# Reshaping a nanobody for an ABM domain protein

The surface this nanobody covers runs along a helical stretch near the target's C-terminus and into the loop that follows. It mixes glycines, prolines and small hydrophobic side chains with a few acidic and polar ones. The target is an ABM domain-containing protein from a marine metagenome.

Target sequence: MSVMVTVEFPLQPGKRDEFIGLLREALKDTRAYDGNESVDTLVEHGDTSVLLIEKWQTAEHHKAYHQWRIDTGLGELIGPFVSGAPIVRYFDSNIA

Starting nanobody: EVQLVESGGGLVQAGGSLRLSCVASGITVETHSLAWYRQPPGNERDWVATIRGDTTKYADSVKGRFTVSRDNAKNTLYLQMNSLEPEDTATYYCWDFNDLIWGQGTLVTVSS

Co-folded model of the target and the binder:
Amino acid sequence: MSVMVTVEFPLQPGKRDEFIGLLREALKDTRAYDGNESVDTLVEHGDTSVLLIEKWQTAEHHKAYHQWRIDTGLGELIGPFVSGAPIVRYFDSNIA
Amino acid sequence: EVQLVESGGGLVQAGGSLRLSCVASGITVETHSLAWYRQPPGNERDWVATIRGDTTKYADSVKGRFTVSRDNAKNTLYLQMNSLEPEDTATYYCWDFNDLIWGQGTLVTVSS
Repeated sequence: MSVMVTVEFPLQPGKRDEFIGLLREALKDTRAYDGNESVDTLVEHGDTSVLLIEKWQTAEHHKAYHQWRIDTGLGELIGPFVSGAPIVRYFDSNIA
Repeated sequence: EVQLVESGGGLVQAGGSLRLSCVASGITVETHSLAWYRQPPGNERDWVATIRGDTTKYADSVKGRFTVSRDNAKNTLYLQMNSLEPEDTATYYCWDFNDLIWGQGTLVTVSS
């Protein structure tokens, strides 16, 4: 069954629009990556963080994708935009 | 257990130099994407530098003054800080992108 993954990027002040532009391009590759099912981008009120809500076939698919991003420069790319480390959480879908 | 332990912080006069260390255990610094962040008093954490393999990148505010490096034999990440200014005063943190963990921080105070 699919897994939901959240990725929260705490933002530096004033960086929302530039970071969203970066994500718009980067998420094309995310949506094409083996095992990705969807990505929605949310911006916290007050522009203090960006939250990605992602659906993946398995947690292992996302972990492989995350490693690929690290190997291709994620840390260098996002450093100027964030005020803290990205927060990654894995969830099982449930019926409520 | 993955741990990052920063050290080398202290009080230094403007124009001075200081080297920070981040000793890692449970990971290999050679194969990880590691970064230095800093948190000035009363402010958010701010990116300083990232190192991954032979690639380094610096915040504009520190470029030319700070150098990130590592010693693979000691499994240690370094931040050499030269030409320190009062605005460099902060708690400095080591960050591991691969394991999503922080060190505990080391305080640097630059007096005018």

Numbering is sequential along each chain and follows no antibody scheme. Nothing here is measured: both the structures and the effects on binding are computed.

At the start, the nanobody's CDR2 residues T50, R52, T55 and K57 gather around target E76. In CDR3, W95 meets target A85, F97 meets G75, N98 meets I70 and L100 meets V88. Framework residues contribute too, including W47 against target G79 and P80.

Each candidate applies a pair of swaps to the best design so far and is compared with it. Swapped residues always belong to the nanobody.

## Candidate 1: S33→I + F97→I

The predicted effect of S33→I + F97→I is that binding gets much weaker. S33, in CDR1, only grazes target I70, while F97 rests on G75. The candidate has no reliable placement on the target, so its new contacts are unknown. Losing a flat ring over glycine could hurt, as could extra bulk at 33. The starting design stays.

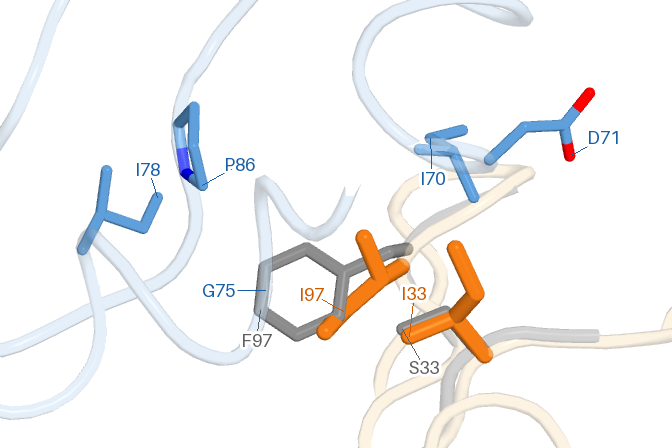
F97→I and S33→I laid onto the earlier pose near target I70, G75 and P86, with old side chains gray, new ones orange and target residues blue. Only one of the repeated predictions is pictured each time, with dashes for its possible hydrogen bonds; the text follows the consensus of the predictions, so the two can differ.

## Candidate 2: T55→I + F97→Y

Once T55→I + F97→Y is introduced, the predicted interaction strengthens greatly. I55 lies against target E76, just as threonine does. Y97 keeps the G75 contact, reaches I70 and P86, and hydrogen-bonds to the G75 backbone, while its own backbone bonds to H66. Nanobody T50 and R45 also gain bonds, to the backbones of target G75 and G84.

Glycine leaves its backbone exposed, which suits a ring tipped with a hydroxyl. That makes tyrosine a plausible contributor, though neither swap is tested alone. Both carry forward.

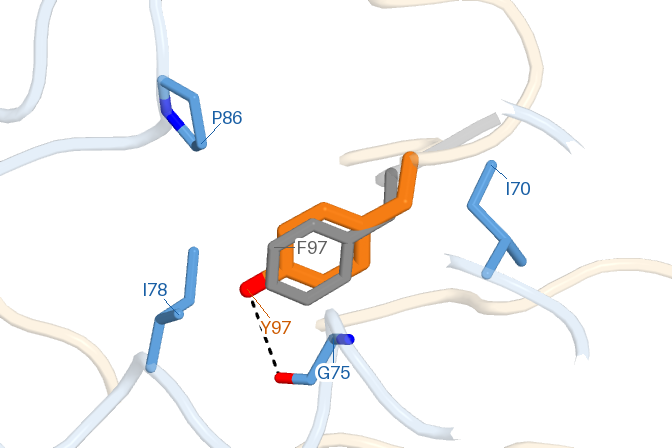
F97→Y with target I70, G75, I78 and P86.

## Candidate 3: S33→R + I55→L

Upon S33→R + I55→L, the complex is predicted to form far less readily. S33 sits at the edge of target I70, G75 and E76, and I55 touches E76. Arginine might seem a natural partner for that glutamate, but no dependable pose emerges. There may be too little room at 33. Neither swap is kept.

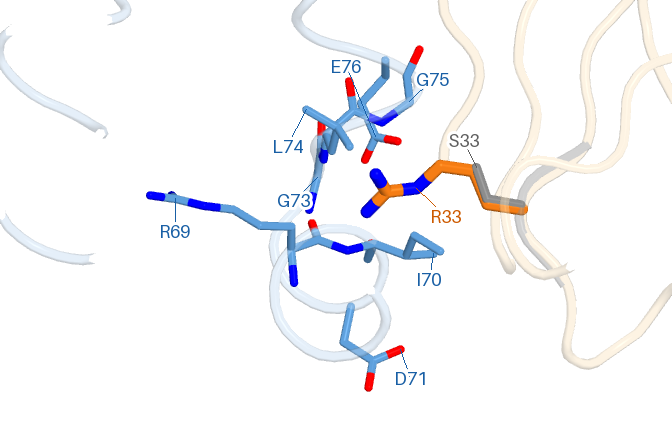
S33→R laid onto the earlier pose, near target I70, G75 and E76.

## Candidate 4: R52→H + W95→F

Swapped into the best design so far, R52→H + W95→F severely impairs predicted binding. R52 forms a salt bridge with target E76 and hydrogen-bonds to the backbones of I70 and D71, while W95 covers A85. The new complex is too uncertain to read, but histidine, shorter and mostly neutral, is unlikely to do arginine's job. The pair is dropped.

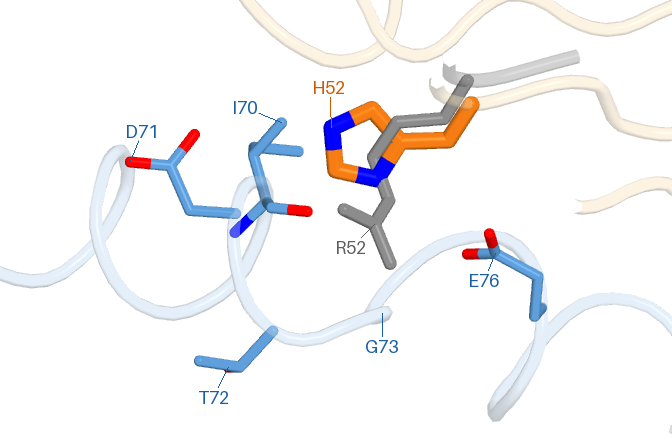
R52→H with target I70, D71 and E76.

## Candidate 5: Y97→S + L100→W

Y97→S + L100→W produces a large loss in predicted binding. Serine gives up the ring that spans target I70, G75 and P86, and tryptophan adds bulk where leucine meets V88. With no trustworthy pose, either a gap or crowding could be responsible. Candidate 2 remains the reference.

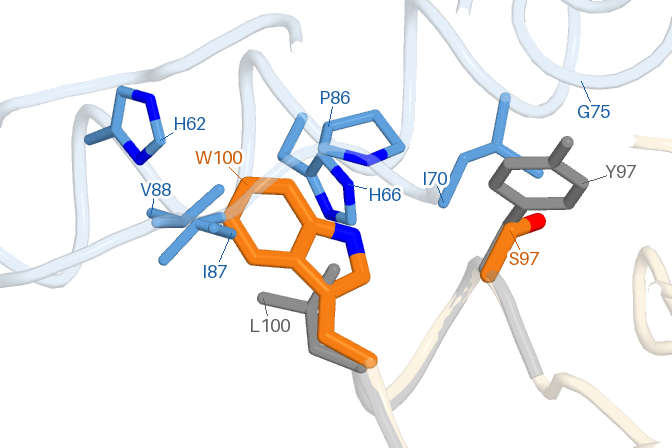
Y97→S and L100→W laid onto the earlier pose, near target H66, G75, P86 and V88.

## Candidate 6: Y97→N + N98→T

With Y97→N + N98→T, binding is expected to get much weaker. Both original residues lean on target I70, and the candidate finds no convincing position. Asparagine can hydrogen-bond but lacks tyrosine's broad face, so polarity alone is probably insufficient at 97. Both swaps are discarded.

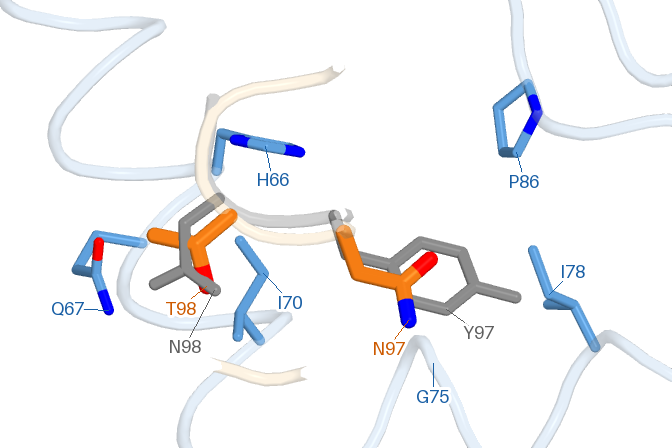
Y97→N and N98→T laid onto the earlier pose, near target H66, I70 and G75.

## Candidate 7: W95→L + Y97→W

Once W95→L + Y97→W is in place, the modelled interaction strengthens. L95 still touches target A85. W97 gives up tyrosine's I70 contact and its bond to G75, but keeps lying over G75 and P86 and extends to I78, G79 and V82.

Framework residue Y37 trades contacts with target G84 and A85 for hydrogen bonds to the G79 and V82 backbones, while R45 loses its G84 bond. A smaller residue at 95 may make room for this rearrangement and for the larger ring. The pair joins the best design so far.

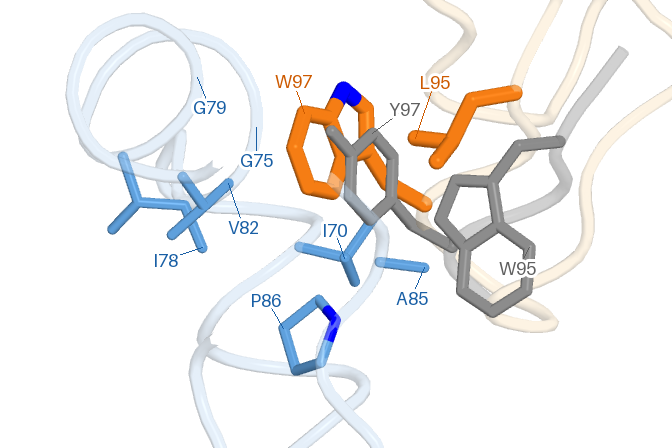
Y97→W and W95→L with target G75, I78, V82, A85 and P86.

## Candidate 8: S33→D + L100→A

After S33→D + L100→A, the complex is expected to form much less readily. L100 now touches target H66, A85, P86 and V88, whereas alanine only skims A85. D33 makes little contact and brings a negative charge near target E76, and nanobody T50 loses its hold on G75. Either swap could be costly, and the pair is set aside.

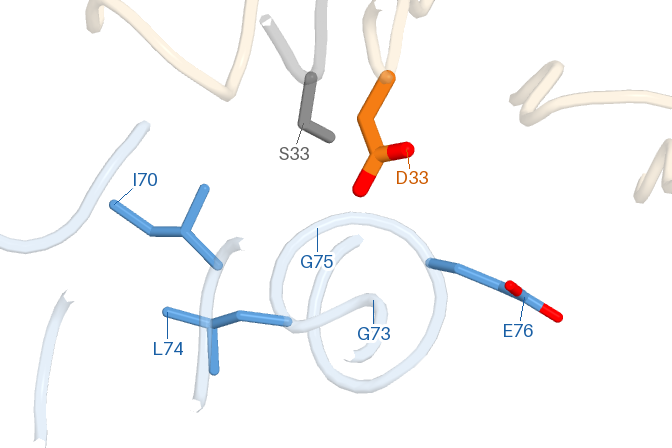
S33→D with target I70, G73, G75 and E76.

## Candidate 9: R52→Y + L100→I

R52→Y + L100→I sharply impairs modelled binding, leaving no credible pose. Tyrosine cannot replace the salt bridge to target E76, and isoleucine changes the shape presented to the patch around P86. Lost charge is a reasonable suspect, but the effects cannot be separated. Candidate 7 stays.

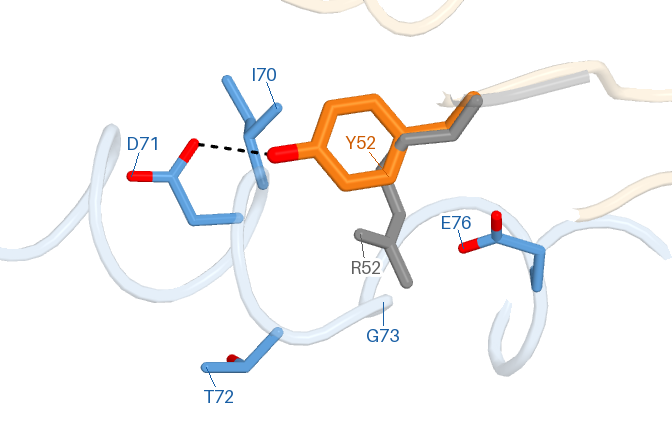
R52→Y with target I70, D71 and E76.

## Candidate 10: N98→M + L100→V

Introducing N98→M + L100→V produces a loss in predicted binding. M98 touches target H66, Q67 and I70 but lacks the backbone bond that N98 makes to H66. V100 retains only A85. Nanobody W97 also loses its H66 bond, and R52 its bond to I70. The added nonpolar contact apparently fails to compensate, and neither swap carries forward.

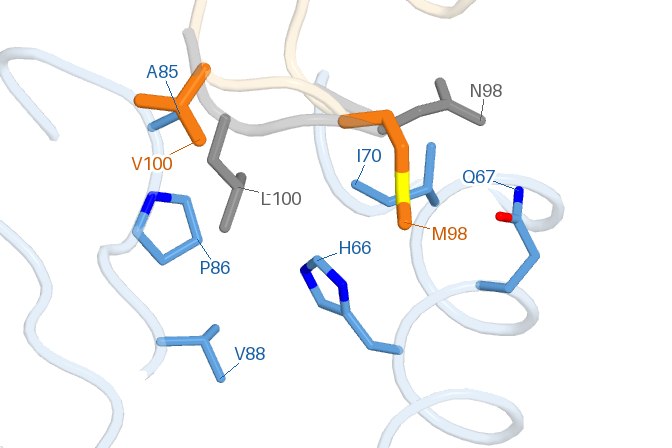
N98→M and L100→V with target H66, Q67, I70 and A85.

## Candidate 11: S33→H + N98→Y

The predicted result of S33→H + N98→Y is that binding gets far weaker. Locally, things look better: H33 hydrogen-bonds to target E76 and the I70 backbone, and Y98 keeps the H66 bond while adding contact with Q67. However, nanobody T50 loses its bond to G75, and Y37 its bond to V82. The larger side chains may be nudging the rest of the interface out of place. The pair is dropped.

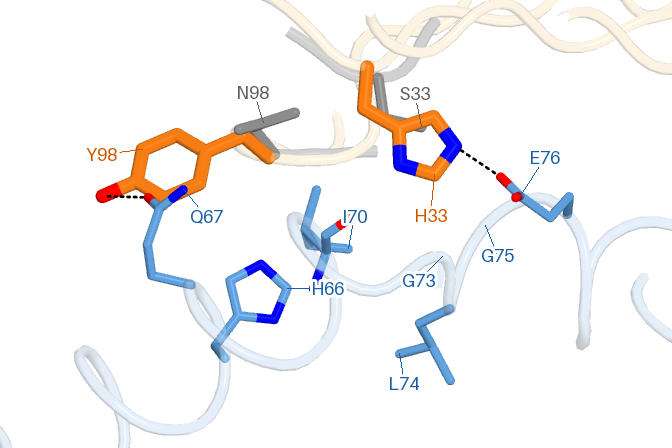
S33→H and N98→Y with target H66, Q67, I70 and E76.

## Candidate 12: R52→A + K57→R

Once R52→A + K57→R is introduced, the computed interaction weakens drastically. Alanine removes the side chain that links target I70, D71 and E76. K57 lies along E76 and bonds to its backbone, and arginine preserves the charge there. That seems not to cover the loss at 52, though the pose is too uncertain to inspect. Nothing is retained.

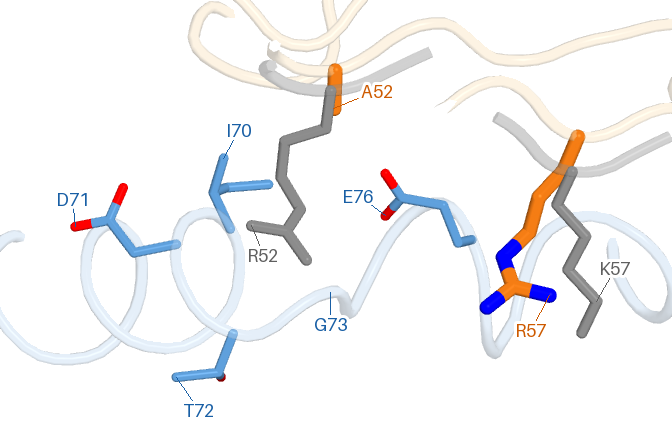
R52→A and K57→R with target I70, D71 and E76.

## Candidate 13: R52→N + L100→S

Upon R52→N + L100→S, the modelled complex forms far less readily. N52 still hydrogen-bonds to target E76 and the I70 backbone, but the salt bridge and D71 bond are gone. S100 merely brushes A85 and P86, and the nanobody's T50 and W97 lose their bonds to G75 and H66. Neutral hydrogen bonds may be a poor substitute for a charge pair. Candidate 7 stands.

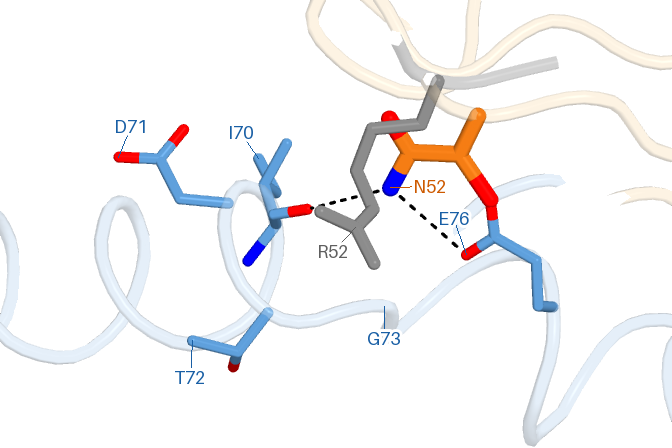
R52→N with target I70, D71 and E76.

## Candidate 14: L95→M + L100→I

Swapped in together, L95→M + L100→I greatly impairs predicted binding. M95 keeps target A85, but I100 lets go of H66, P86 and V88. Nanobody Y37 loses its bond to V82, and W97 its bond to H66. Side-chain shape may matter here, although the contacts do not fully explain so large a drop. Both leucines stay.

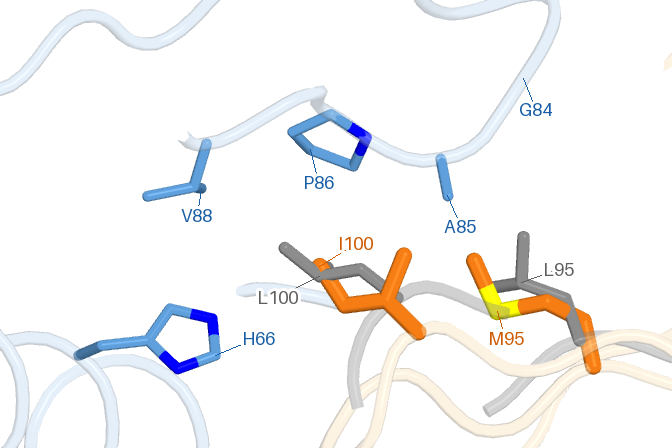
L100→I and L95→M with target H66, A85, P86 and V88.

## Candidate 15: R52→L + L100→K

R52→L + L100→K brings a large loss in expected binding, with no reliable arrangement of the complex. Leucine offers neither charge nor side-chain hydrogen bonds to target D71 and E76, while lysine brings charge to the largely nonpolar patch around P86. Both look like chemical mismatches, and neither is kept.

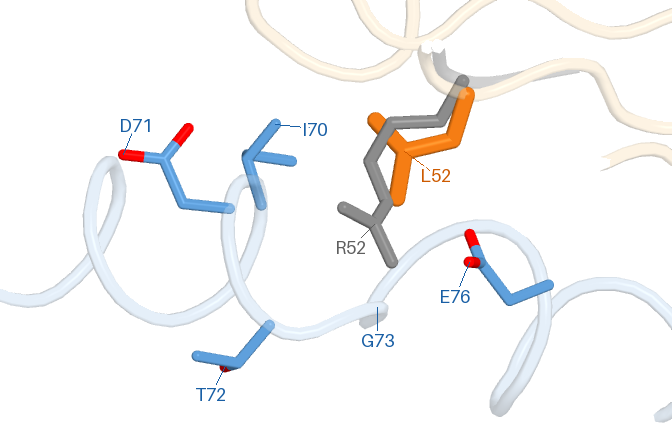
R52→L laid onto the earlier pose, near target I70, D71 and E76.

## Candidate 16: T50→N + W97→Y

With T50→N + W97→Y, binding is predicted to stay about the same. N50 preserves threonine's bond to the target's G75 backbone. Y97 holds H66, G75 and I78 but gives up G79, V82 and P86. Nanobody R52 and I55 gain contact with E76, perhaps offsetting that loss and the bonds shed by Y37 and R45. Either ring seems workable at 97, and candidate 7 remains the best design so far.

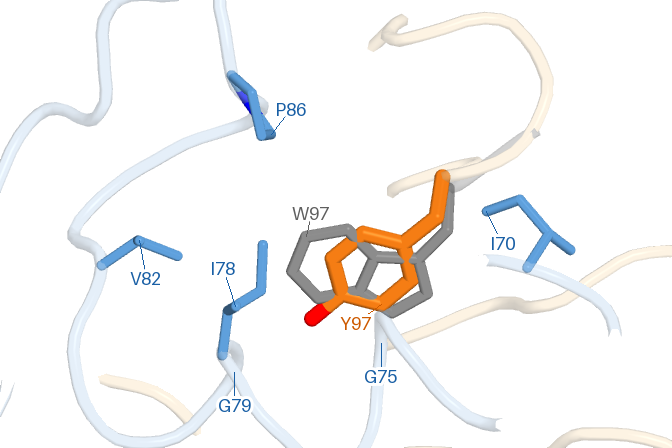
W97→Y with target G75, I78, V82 and P86.

## Candidate 17: N98→R + L100→A

Once N98→R + L100→A is introduced, the predicted interaction strengthens. R98 keeps the backbone bond to target H66 and the contact with I70, and adds a hydrogen bond to Q67. A100 only grazes A85, P86 and I87. Nanobody R52 trades its I70 bond for contact with T72 and G73, L95 reaches G84, and W97 loses its H66 bond.

The same alanine accompanies a large loss in candidate 8, so its partner swap matters. Arginine's long, polar-tipped side chain may make up for the contacts that leucine provided. Both swaps carry forward.

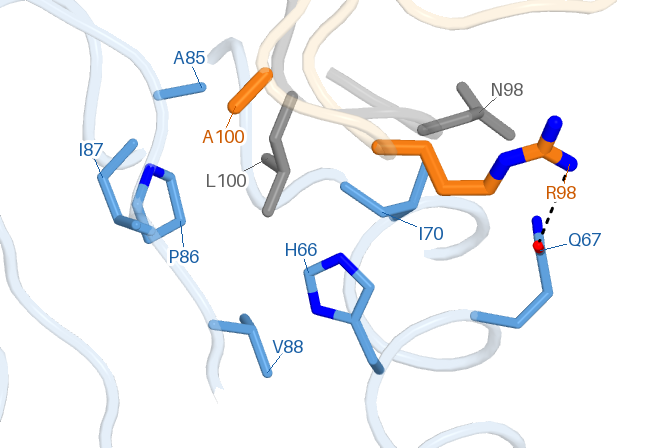
N98→R and L100→A with target H66, Q67, I70 and P86.

## Candidate 18: R52→Y + A100→V

After R52→Y + A100→V, the complex is predicted to form much less readily. Tyrosine again removes the salt bridge to target E76, and valine enlarges a residue at the fringe of A85 and P86. No dependable pose shows which matters more. The pair is discarded.

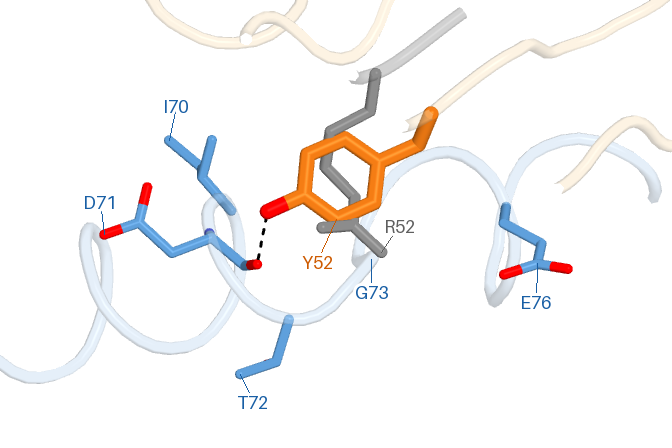
R52→Y with target D71, T72, G73 and E76.

## The resulting design

Candidate 17 is the best overall, with a confidently modelled interface and much stronger predicted binding than the start. It carries T55→I + W95→L + F97→W + N98→R + L100→A.

Final nanobody: EVQLVESGGGLVQAGGSLRLSCVASGITVETHSLAWYRQPPGNERDWVATIRGDITKYADSVKGRFTVSRDNAKNTLYLQMNSLEPEDTATYYCLDWRDAIWGQGTLVTVSS

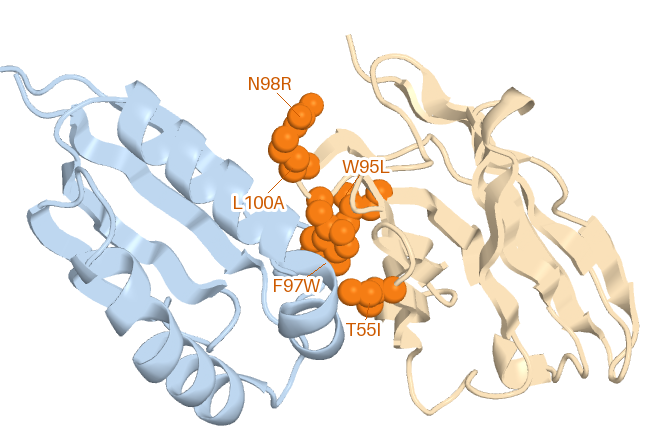
The whole final complex, with the target pale blue, the nanobody pale orange and side chains that differ from the start as orange spheres.

## What this target wants

The predictions favor a large aromatic side chain, tryptophan or tyrosine, at nanobody position 97, over target G75 and I78. They also favor arginine at 52, paired with target E76 and bonded to the D71 backbone. Nearby, T50 and K57 supply hydrogen bonds to the target's backbone, while framework residues Y37 and W47 hold the stretch from G79 to G84.

Leucine suits position 95, against target A85. Arginine at 98 reaches target Q67 and is favored together with alanine at 100.

The changes to avoid are replacing R52, removing the ring at 97 and enlarging S33. Each appears only in candidates with large predicted losses, though always alongside another swap. Extra local contacts are not enough either: the predictions favor side chains that also let the neighboring T50 and Y37 keep their hydrogen bonds to the target's backbone.